The target was the small ribosomal subunit protein uS15c: MIKNLSVRPSLIPREQRGSVESQVCYLTGRIKRLTEHLDLHGRDYSSQRGLWKIVGKRKRLLIYLFKKDRLRYKSLIGQLDMRGPR

The starting binder was an antibody Fv: VH: QVQLVQSGAEVRKPGASVTVSCKTSGYTFTDHAKVWVRQAPGQGLEWMGVIGPLLGTSYFAQKFKGRVTLTRDTSTSTVFMELSSLRSDDTAIYYCARRERIIIPGNFVIVIDFWGQGTLVTVSS VL: DIVMTQSPLSLPVTPGEAASISCRSSQSLLNSNGINLLDWYLQKPGQSPQLLIYLASNRHTGVPHRFSGSGSGTEFTLKISRVEAEDVGVYYCMQSFGDPTFGQGTKVEIK

Predicted starting complex, target first:
Amino acid sequence: MIKNLSVRPSLIPREQRGSVESQVCYLTGRIKRLTEHLDLHGRDYSSQRGLWKIVGKRKRLLIYLFKKDRLRYKSLIGQLDMRGPR
Amino acid sequence: QVQLVQSGAEVRKPGASVTVSCKTSGYTFTDHAKVWVRQAPGQGLEWMGVIGPLLGTSYFAQKFKGRVTLTRDTSTSTVFMELSSLRSDDTAIYYCARRERIIIPGNFVIVIDFWGQGTLVTVSS
Amino acid sequence: DIVMTQSPLSLPVTPGEAASISCRSSQSLLNSNGINLLDWYLQKPGQSPQLLIYLASNRHTGVPHRFSGSGSGTEFTLKISRVEAEDVGVYYCMQSFGDPTFGQGTKVEIK
């Protein structure tokens, strides 16, 4: 059985662990789990507020990476199957 | 193209169990929760429950707690609904459907945007 | 559970006429952000339901402009400005403010 965990930190090169990429992967995993929780429990407004906070944190990290290193940014977005920062 | 393809019609006796499968394609399976809705002959629609395919957690309408089990297989992009202790009034068409999240400023809402073709389950002696 | 009540339950129409379907909820569907958590579905004969209108007034992708939704709180209306033969079927409102519940359905048919 294969789980689709596109946000696994082990997919990031070792020298980048603890980096912006690692933080984005960690936050993406949290975002996906919290999003699924809210799909089931749409009235959990405390968790909804928490979701928006971590989405904002991930967005800021992605904007930083986009400005700092376009190649690392593109690689990360491709691994996570994401669109650019918005 | 998003598709949800359900298993074929089933006939069961009262007291038995039935499992309906729903194979999905055309989107990332784990990005969307799956709901189950049924429709008795000549009747309206009745929500049964929802499964989150990433974690496999489920939430059920109170009426069905204890009788419905929802599972999924991420390797085949398939969700399963098992209804146990069948009664004649469980005769219905069972639909699986995909939930879509619509993001709006400061909020999000959930709709049901794609439905499977339905699976007739007949419970008769 | 939130009870959804539709009227009429049967609506024979002449092609080209307007049609109006009413949906009332047992409690307000307006959430804390001022959004009405009500959707409309059409089930054509022999088919699965399909989404028409979400959040009371927004047309889903591909839905003709002759369909419009309005209302707030506990009273909602779906209008079809000029009914066509392909519009026959059963129309359901559904609330998602609590655990989802559907109205009884309104059967629209050509007379």

All structures and binding outcomes described here were computed rather than measured. Numbering runs sequentially along each chain, not by an antibody scheme. Binder residues are labelled heavy or light, and all others belong to the target.

The site was a mostly helical stretch of the target from Lys32 to Trp52. From CDR-H2, heavy Leu54 and heavy Leu55 lay against Lys32, Arg33 and Glu36, and heavy Val50 met Leu40. From CDR-H3, heavy Arg99, heavy Arg101 and heavy Ile110 gathered around Asp39, while heavy Phe108 rested on Leu38. Each round altered the current lead, initially this starting design.

Round 1 tried heavy p.Leu55Thr + heavy p.Asn107Leu. The leucine had touched Arg33 and Glu36, hydrogen bonding to the latter through its backbone, while the asparagine had grazed Gln48 and Trp52. Predicted binding was about the same, and the changes were not kept. Heavy Thr55 traded the Arg33 contact for a side-chain hydrogen bond to Glu36, and heavy Leu107 lay against Tyr45 and Gln48. The contacts did not explain why these additions brought no net benefit.

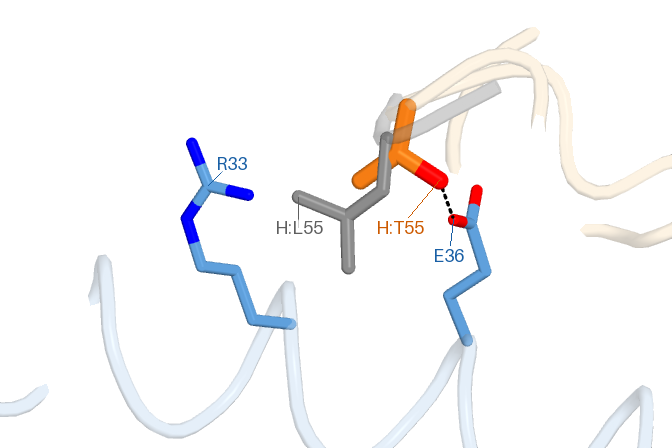
Heavy p.Leu55Thr beside target Arg33 and Glu36, with the old side chain gray, the new one orange and target residues blue. Dashes in these pictures mark polar contacts in a single prediction; a bond that most other predictions lack is treated as absent in the text.

Round 2 brought heavy p.Thr30Ile + heavy p.Leu54Ala. The threonine had only brushed Glu36, whereas the leucine had covered Lys32 and Arg33. The pair was predicted to weaken binding. Heavy Ile30 made no lasting contact, and heavy Ala54 kept its backbone bond to Glu36 but lost the packing. Lysine and arginine have long hydrocarbon stems, which alanine was probably too short to reach.

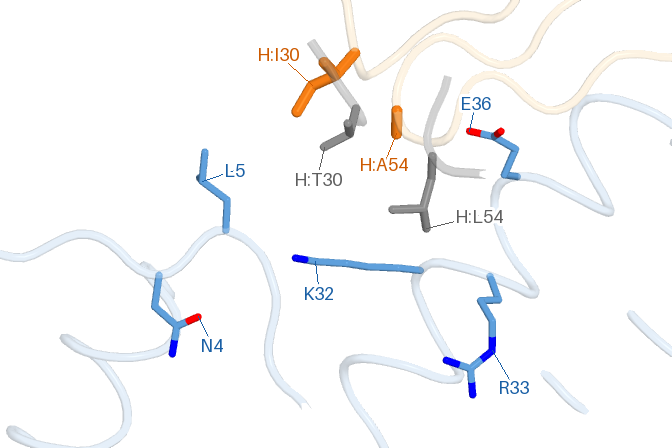
Heavy p.Leu54Ala + heavy p.Thr30Ile, with target Lys32, Arg33 and Glu36.

In round 3, heavy p.Gly52Pro + light p.Phe97Leu replaced a glycine in slight contact with Glu36 and Leu40 and a phenylalanine at the edge of Arg43. Predicted binding weakened greatly, and the antibody could not be placed reliably. Proline allows far fewer backbone shapes than glycine and may have distorted CDR-H2, although the light-chain change could have contributed.

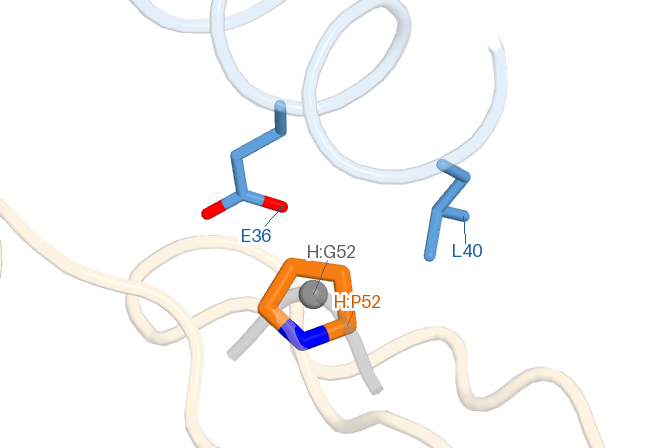
Heavy p.Gly52Pro, with target Glu36 and Leu40.

Round 4 tested heavy p.Arg99Lys + light p.Gly98Glu. The arginine had hydrogen bonded to the backbone of Asp39, and the glycine had scarcely met Arg43. Modelled binding held level. Heavy Lys99 formed a salt bridge with Asp39, light Glu98 found no steady partner, and heavy Phe108 left Leu38. Lysine seemed an adequate substitute beside this acidic residue.

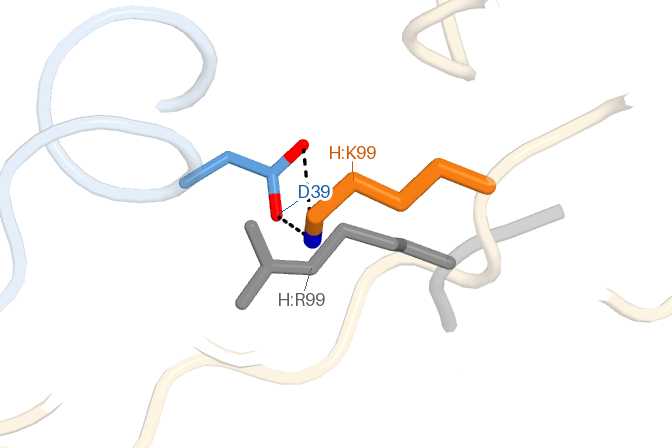
Heavy p.Arg99Lys beside target Asp39.

Round 5 made heavy p.Pro53Thr + heavy p.Leu54Glu, where the proline had skimmed Glu36 and the leucine had lain across Lys32 and Arg33. Little change in binding was predicted. Heavy Thr53 stayed peripheral, while heavy Glu54 both packed against Lys32 and formed a salt bridge with it. Unlike alanine, glutamate offered reach and a complementary charge, which may have compensated for losing the leucine.

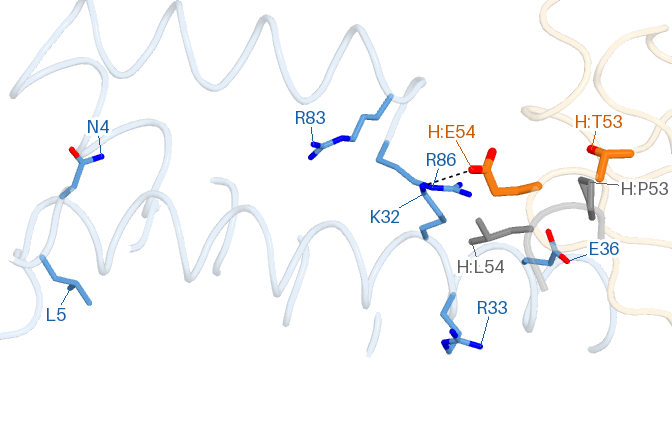
Heavy p.Leu54Glu + heavy p.Pro53Thr, with target residues including Lys32, Arg33 and Glu36.

Round 6 combined heavy p.Thr30Lys + heavy p.Arg99Asn, replacing a faint contact with Glu36 and the arginine bonded to the Asp39 backbone. This was predicted to weaken binding. No dependable pose emerged, so the cause remained uncertain, but asparagine may have been too small to fill the arginine's place.

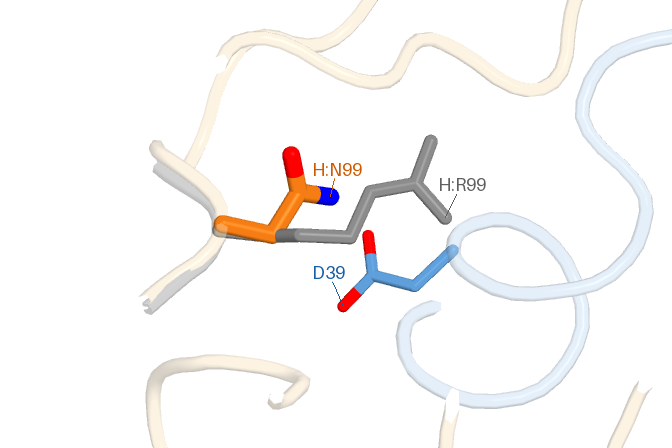
Heavy p.Arg99Asn laid onto the earlier design's pose, with target Asp39.

Round 7 introduced heavy p.Pro53Leu + heavy p.Arg99Phe, again at the proline bordering Glu36 and the arginine bonded to Asp39. Predicted binding hardly moved, leaving the starting design as the current lead. Heavy Leu53 made a backbone hydrogen bond to Glu36, heavy Phe99 only grazed Asp39, and heavy Phe108 gained contacts with Thr35, Asp39 and Gln48. A positive charge at heavy position 99 thus appeared dispensable, at least when other contacts could compensate.

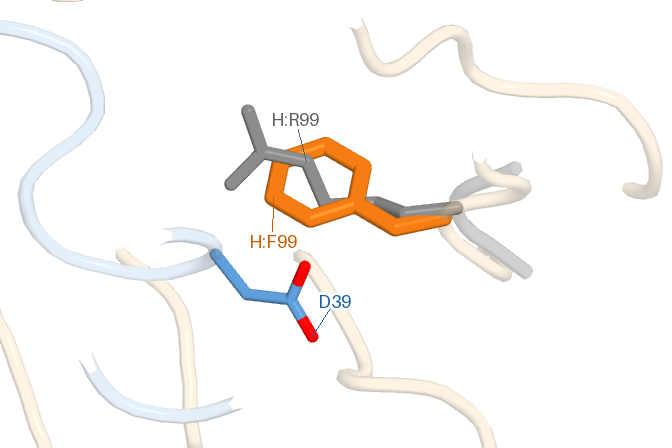
Heavy p.Arg99Phe beside target Asp39.

Round 8 tried heavy p.Asn107Leu + light p.Asn31Asp. The heavy-chain asparagine had brushed Gln48 and Trp52, and the light-chain one had made no consistent contact. The pair was predicted to strengthen binding and became the current lead. Light Asp31 packed against Tyr45 and hydrogen bonded to it, while heavy Leu107 only skirted Tyr45, Gln48 and Trp52. Elsewhere, backbone hydrogen bonds formed from heavy Ala33 to Asp39 and from heavy Phe108 to Gln48, and heavy Thr57 settled on Leu40, although heavy Ile110 eased off Asp39. A carboxylate is a good acceptor for a tyrosine hydroxyl, making the aspartate a plausible contributor, but neither change was tested alone.

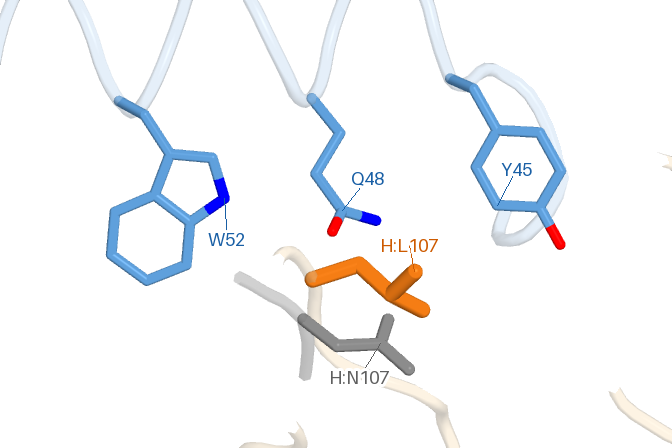
Heavy p.Asn107Leu, with target Tyr45, Gln48 and Trp52.

Round 9 applied heavy p.Ile51Ala + heavy p.Gly56Ala to residues that had hardly touched Leu40 and Glu36, respectively. Binding was predicted to weaken sharply, and no trustworthy pose was found. Such slight contacts could not explain the loss. The isoleucine may have supported CDR-H2 from within, or the glycine may have allowed its turn.

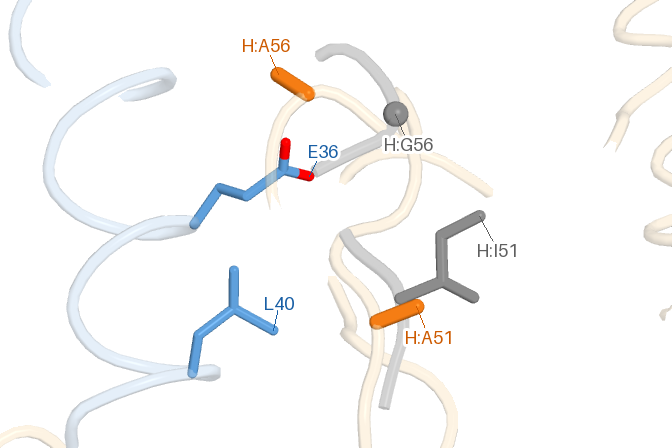
Heavy p.Gly56Ala + heavy p.Ile51Ala laid onto the earlier pose, with target Glu36 and Leu40.

Round 10 tested heavy p.Ala33Arg + heavy p.Arg101Thr. The alanine had sat against Asp39 and bonded to it through the backbone, while the arginine had touched Thr35 and formed a salt bridge with Asp39. Modelled binding became far weaker, with no reliable placement. Crowding at heavy position 33, loss of the salt bridge, or both could have been responsible.

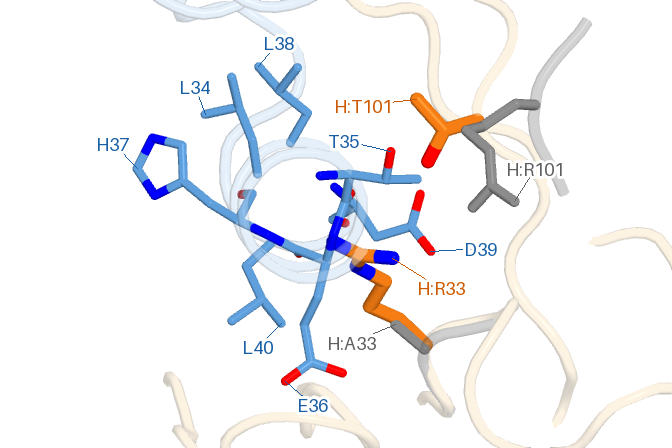
Heavy p.Ala33Arg + heavy p.Arg101Thr laid onto the earlier pose, with target Leu34 through Leu40.

Round 11 made heavy p.Val50Ile + light p.Phe97Asn. The valine had rested on Leu40, and in the current lead the phenylalanine had both packed against Arg43 and made a backbone hydrogen bond to it. Predicted binding was essentially unchanged, and the pair was set aside. Heavy Ile50 still met Leu40, and light Asn97 retained only the backbone bond, suggesting that the aromatic ring was not essential.

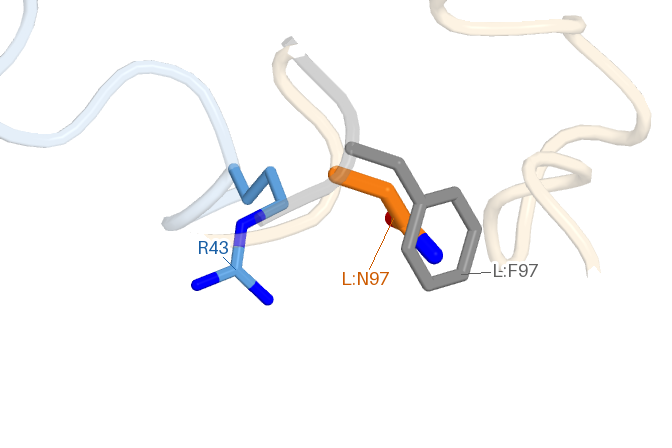
Light p.Phe97Asn beside target Arg43.

In round 12, heavy p.Ala33Pro + light p.Asn33Ser replaced the alanine bonded to Asp39 and an asparagine lying against Tyr45. A large weakening of binding was predicted. Heavy Pro33 still touched Asp39 but lost the backbone hydrogen bond, as would be expected of a residue with no amide hydrogen to donate. That was a plausible cause, although light Ser33 also drew back from Tyr45, and packing on target Arg33 and Trp52 was reduced elsewhere.

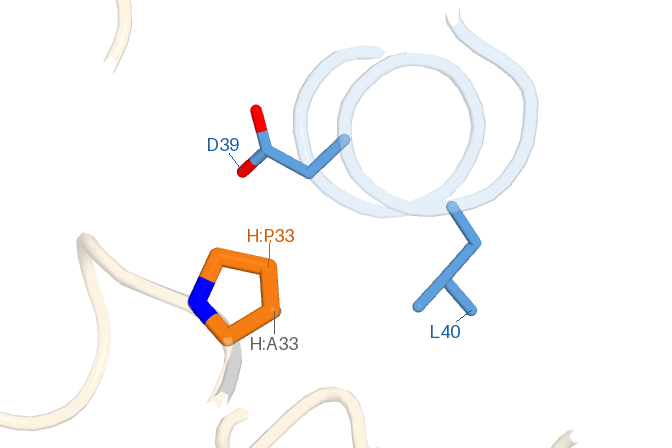
Heavy p.Ala33Pro with target Asp39 and Leu40, the old binder laid onto the new pose.

Round 13 brought heavy p.Arg101Lys + light p.Phe97Met, at the arginine engaging Thr35 and Asp39 and the phenylalanine on Arg43. These changes were predicted to weaken binding greatly. Yet heavy Lys101 kept both the packing and the salt bridge, and light Met97 lost only packing that had seemed expendable in round 11. The contacts therefore did not explain the result. Arginine's broad, flat guanidinium group may have suited Asp39 better than lysine's amine.

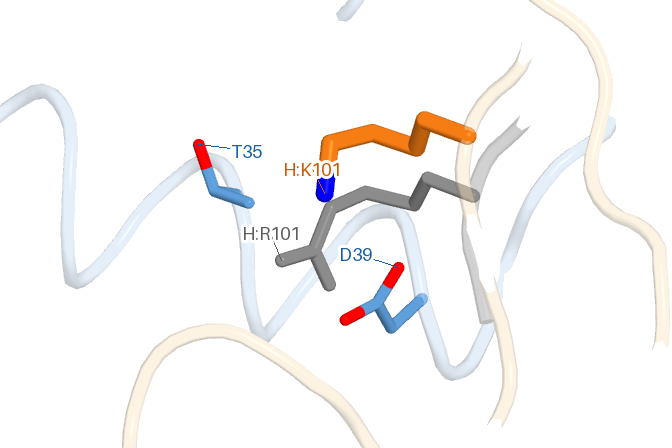
Heavy p.Arg101Lys, with target Thr35 and Asp39.

Round 14 combined heavy p.Ala33Glu + heavy p.Leu54Lys, altering the alanine against Asp39 and the leucine over Lys32 and Arg33. Predicted binding weakened severely, and the pose could not be resolved with confidence. Each change would have put like charges together, glutamate near Asp39 and lysine near the basic pair, so repulsion was a reasonable inference.

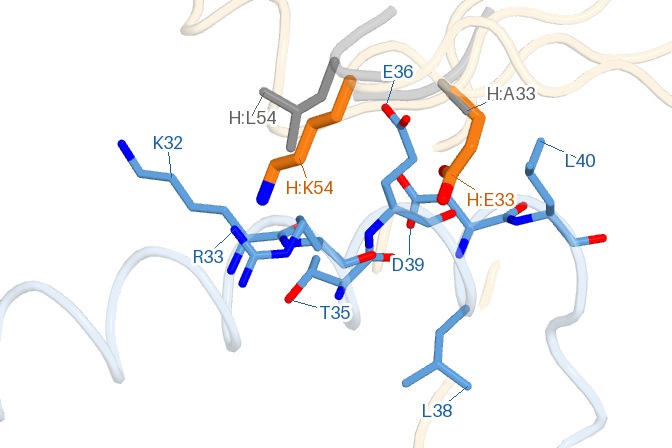
Heavy p.Ala33Glu + heavy p.Leu54Lys laid onto the earlier pose, with target residues including Lys32, Arg33 and Asp39.

Round 15 tried heavy p.Leu54Val + heavy p.Arg101Asn. The leucine had covered Lys32 and Arg33, and the arginine had engaged Thr35 and Asp39. Computed binding was much weaker, with no credible pose to inspect. Both side chains were shortened, and neutral asparagine could not form a salt bridge, so the hold on the helix may have loosened in both places.

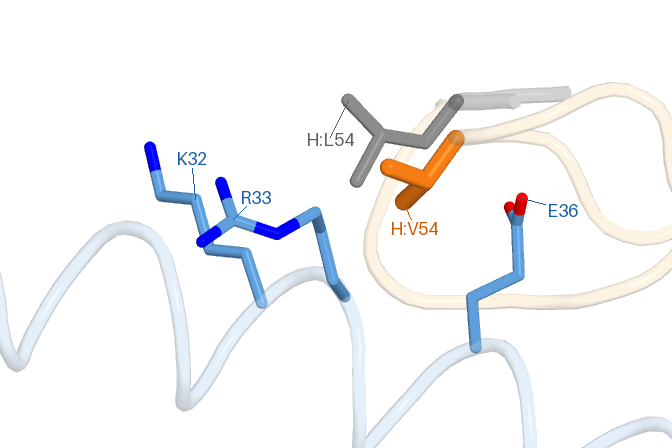
Heavy p.Leu54Val laid onto the earlier pose, with target Lys32, Arg33 and Glu36.

Round 16 tested heavy p.Leu55Thr + heavy p.Phe108Leu. The leucine had touched Arg33 and Glu36, while the phenylalanine had spanned Leu38, Gln48, Leu51 and Trp52. This variant was predicted to strengthen binding and took over as the current lead. Heavy Thr55 added a side-chain hydrogen bond to Glu36 alongside the backbone one. Heavy Leu108 kept the backbone bond to Gln48 and the packing on Gln48 and Trp52, and heavy Leu107 settled onto Tyr45. The hydroxyl probably suited the acidic Glu36, and the smaller leucine may have let CDR-H3 seat better. Because the same threonine had belonged to a neutral pair in round 1, it could not be credited alone.

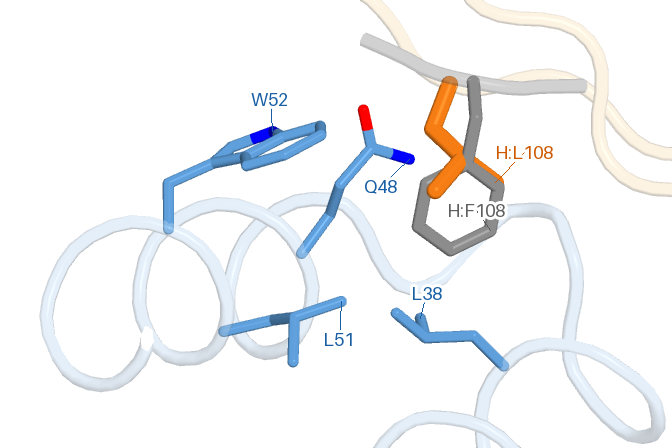
Heavy p.Phe108Leu, with target Leu38, Gln48, Leu51 and Trp52.

Round 17 introduced heavy p.Ile110His + light p.Leu37Phe. The isoleucine had lightly touched Leu38, Asp39 and Gly42, and the leucine had leaned on Arg43. Predicted binding stayed much the same, as did the current lead. Heavy His110 packed against Leu38 and Asp39 and hydrogen bonded to both, while light Phe37 still met Arg43. The cost of stripping water from histidine, or the lost contact between light Asn33 and Tyr45, may have offset the new bonds.

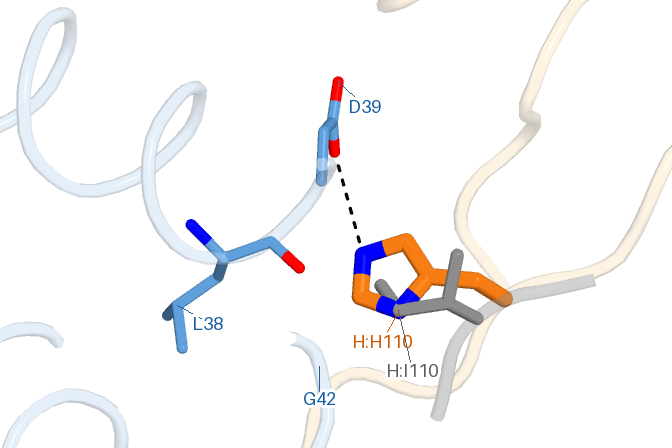
Heavy p.Ile110His, with target Leu38, Asp39 and Gly42.

Round 18 made heavy p.Leu107Gly + light p.Phe97Leu, replacing the leucine on Tyr45 and the phenylalanine holding Arg43. Binding was predicted to weaken. Heavy Gly107 no longer reached Tyr45, and light Leu97 lost both its packing and its backbone bond. Arg43 instead bonded to the backbone of heavy Leu108 and formed a salt bridge with light Asp31, which apparently did not make up for those losses.

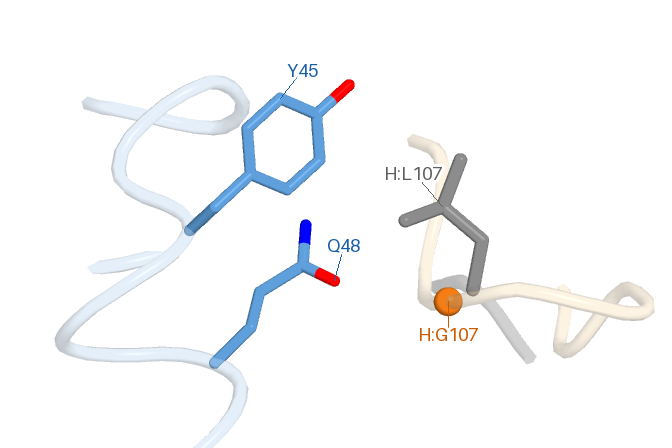
Heavy p.Leu107Gly, with target Tyr45 and Gln48.

The best design overall came from round 16 and carried heavy p.Leu55Thr + heavy p.Asn107Leu + heavy p.Phe108Leu + light p.Asn31Asp. Together these were predicted to strengthen binding greatly over the start, with moderate confidence in the modelled interface.

Its sequence was: VH: QVQLVQSGAEVRKPGASVTVSCKTSGYTFTDHAKVWVRQAPGQGLEWMGVIGPLTGTSYFAQKFKGRVTLTRDTSTSTVFMELSSLRSDDTAIYYCARRERIIIPGLLVIVIDFWGQGTLVTVSS VL: DIVMTQSPLSLPVTPGEAASISCRSSQSLLDSNGINLLDWYLQKPGQSPQLLIYLASNRHTGVPHRFSGSGSGTEFTLKISRVEAEDVGVYYCMQSFGDPTFGQGTKVEIK

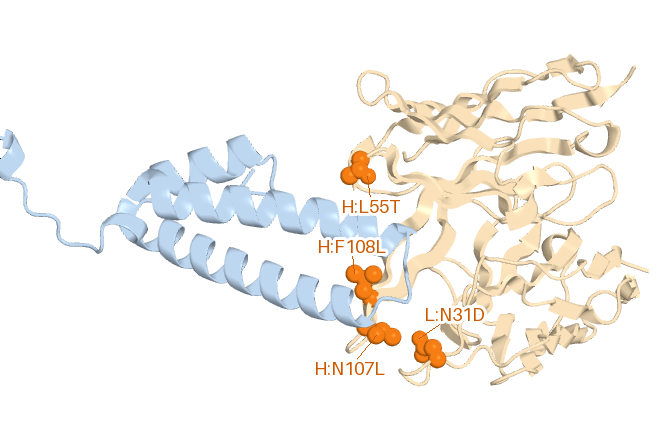
The whole final complex, with the target pale blue, the binder pale orange and side chains that differ from the start as orange spheres.

Overall, the predictions favored a binder centered on target Asp39 and Glu36. Asp39 was best served by a small residue with a free backbone amide at heavy position 33 and by arginine at heavy 101. Glu36 was met by the CDR-H2 backbone and a hydroxyl at heavy 55. Around that center, the predictions favored leucine or glutamate at heavy 54 beside Lys32, a branched hydrophobic residue at heavy 50 on Leu40, and leucines at heavy 107 and 108 along Tyr45, Gln48 and Trp52. They also favored aspartate at light 31 and asparagine at light 33 against Tyr45, with the backbone of light 97 bonded to Arg43.

Since changes always came in pairs, the cautions were inferences too. The predictions argued against replacing heavy Ala33 or heavy Arg101, even with lysine for the latter, and against shortening heavy Leu54 or heavy Leu107. They also disfavored putting leucine at light 97, bringing like charges together, and disturbing the glycines and isoleucine that probably shaped CDR-H2.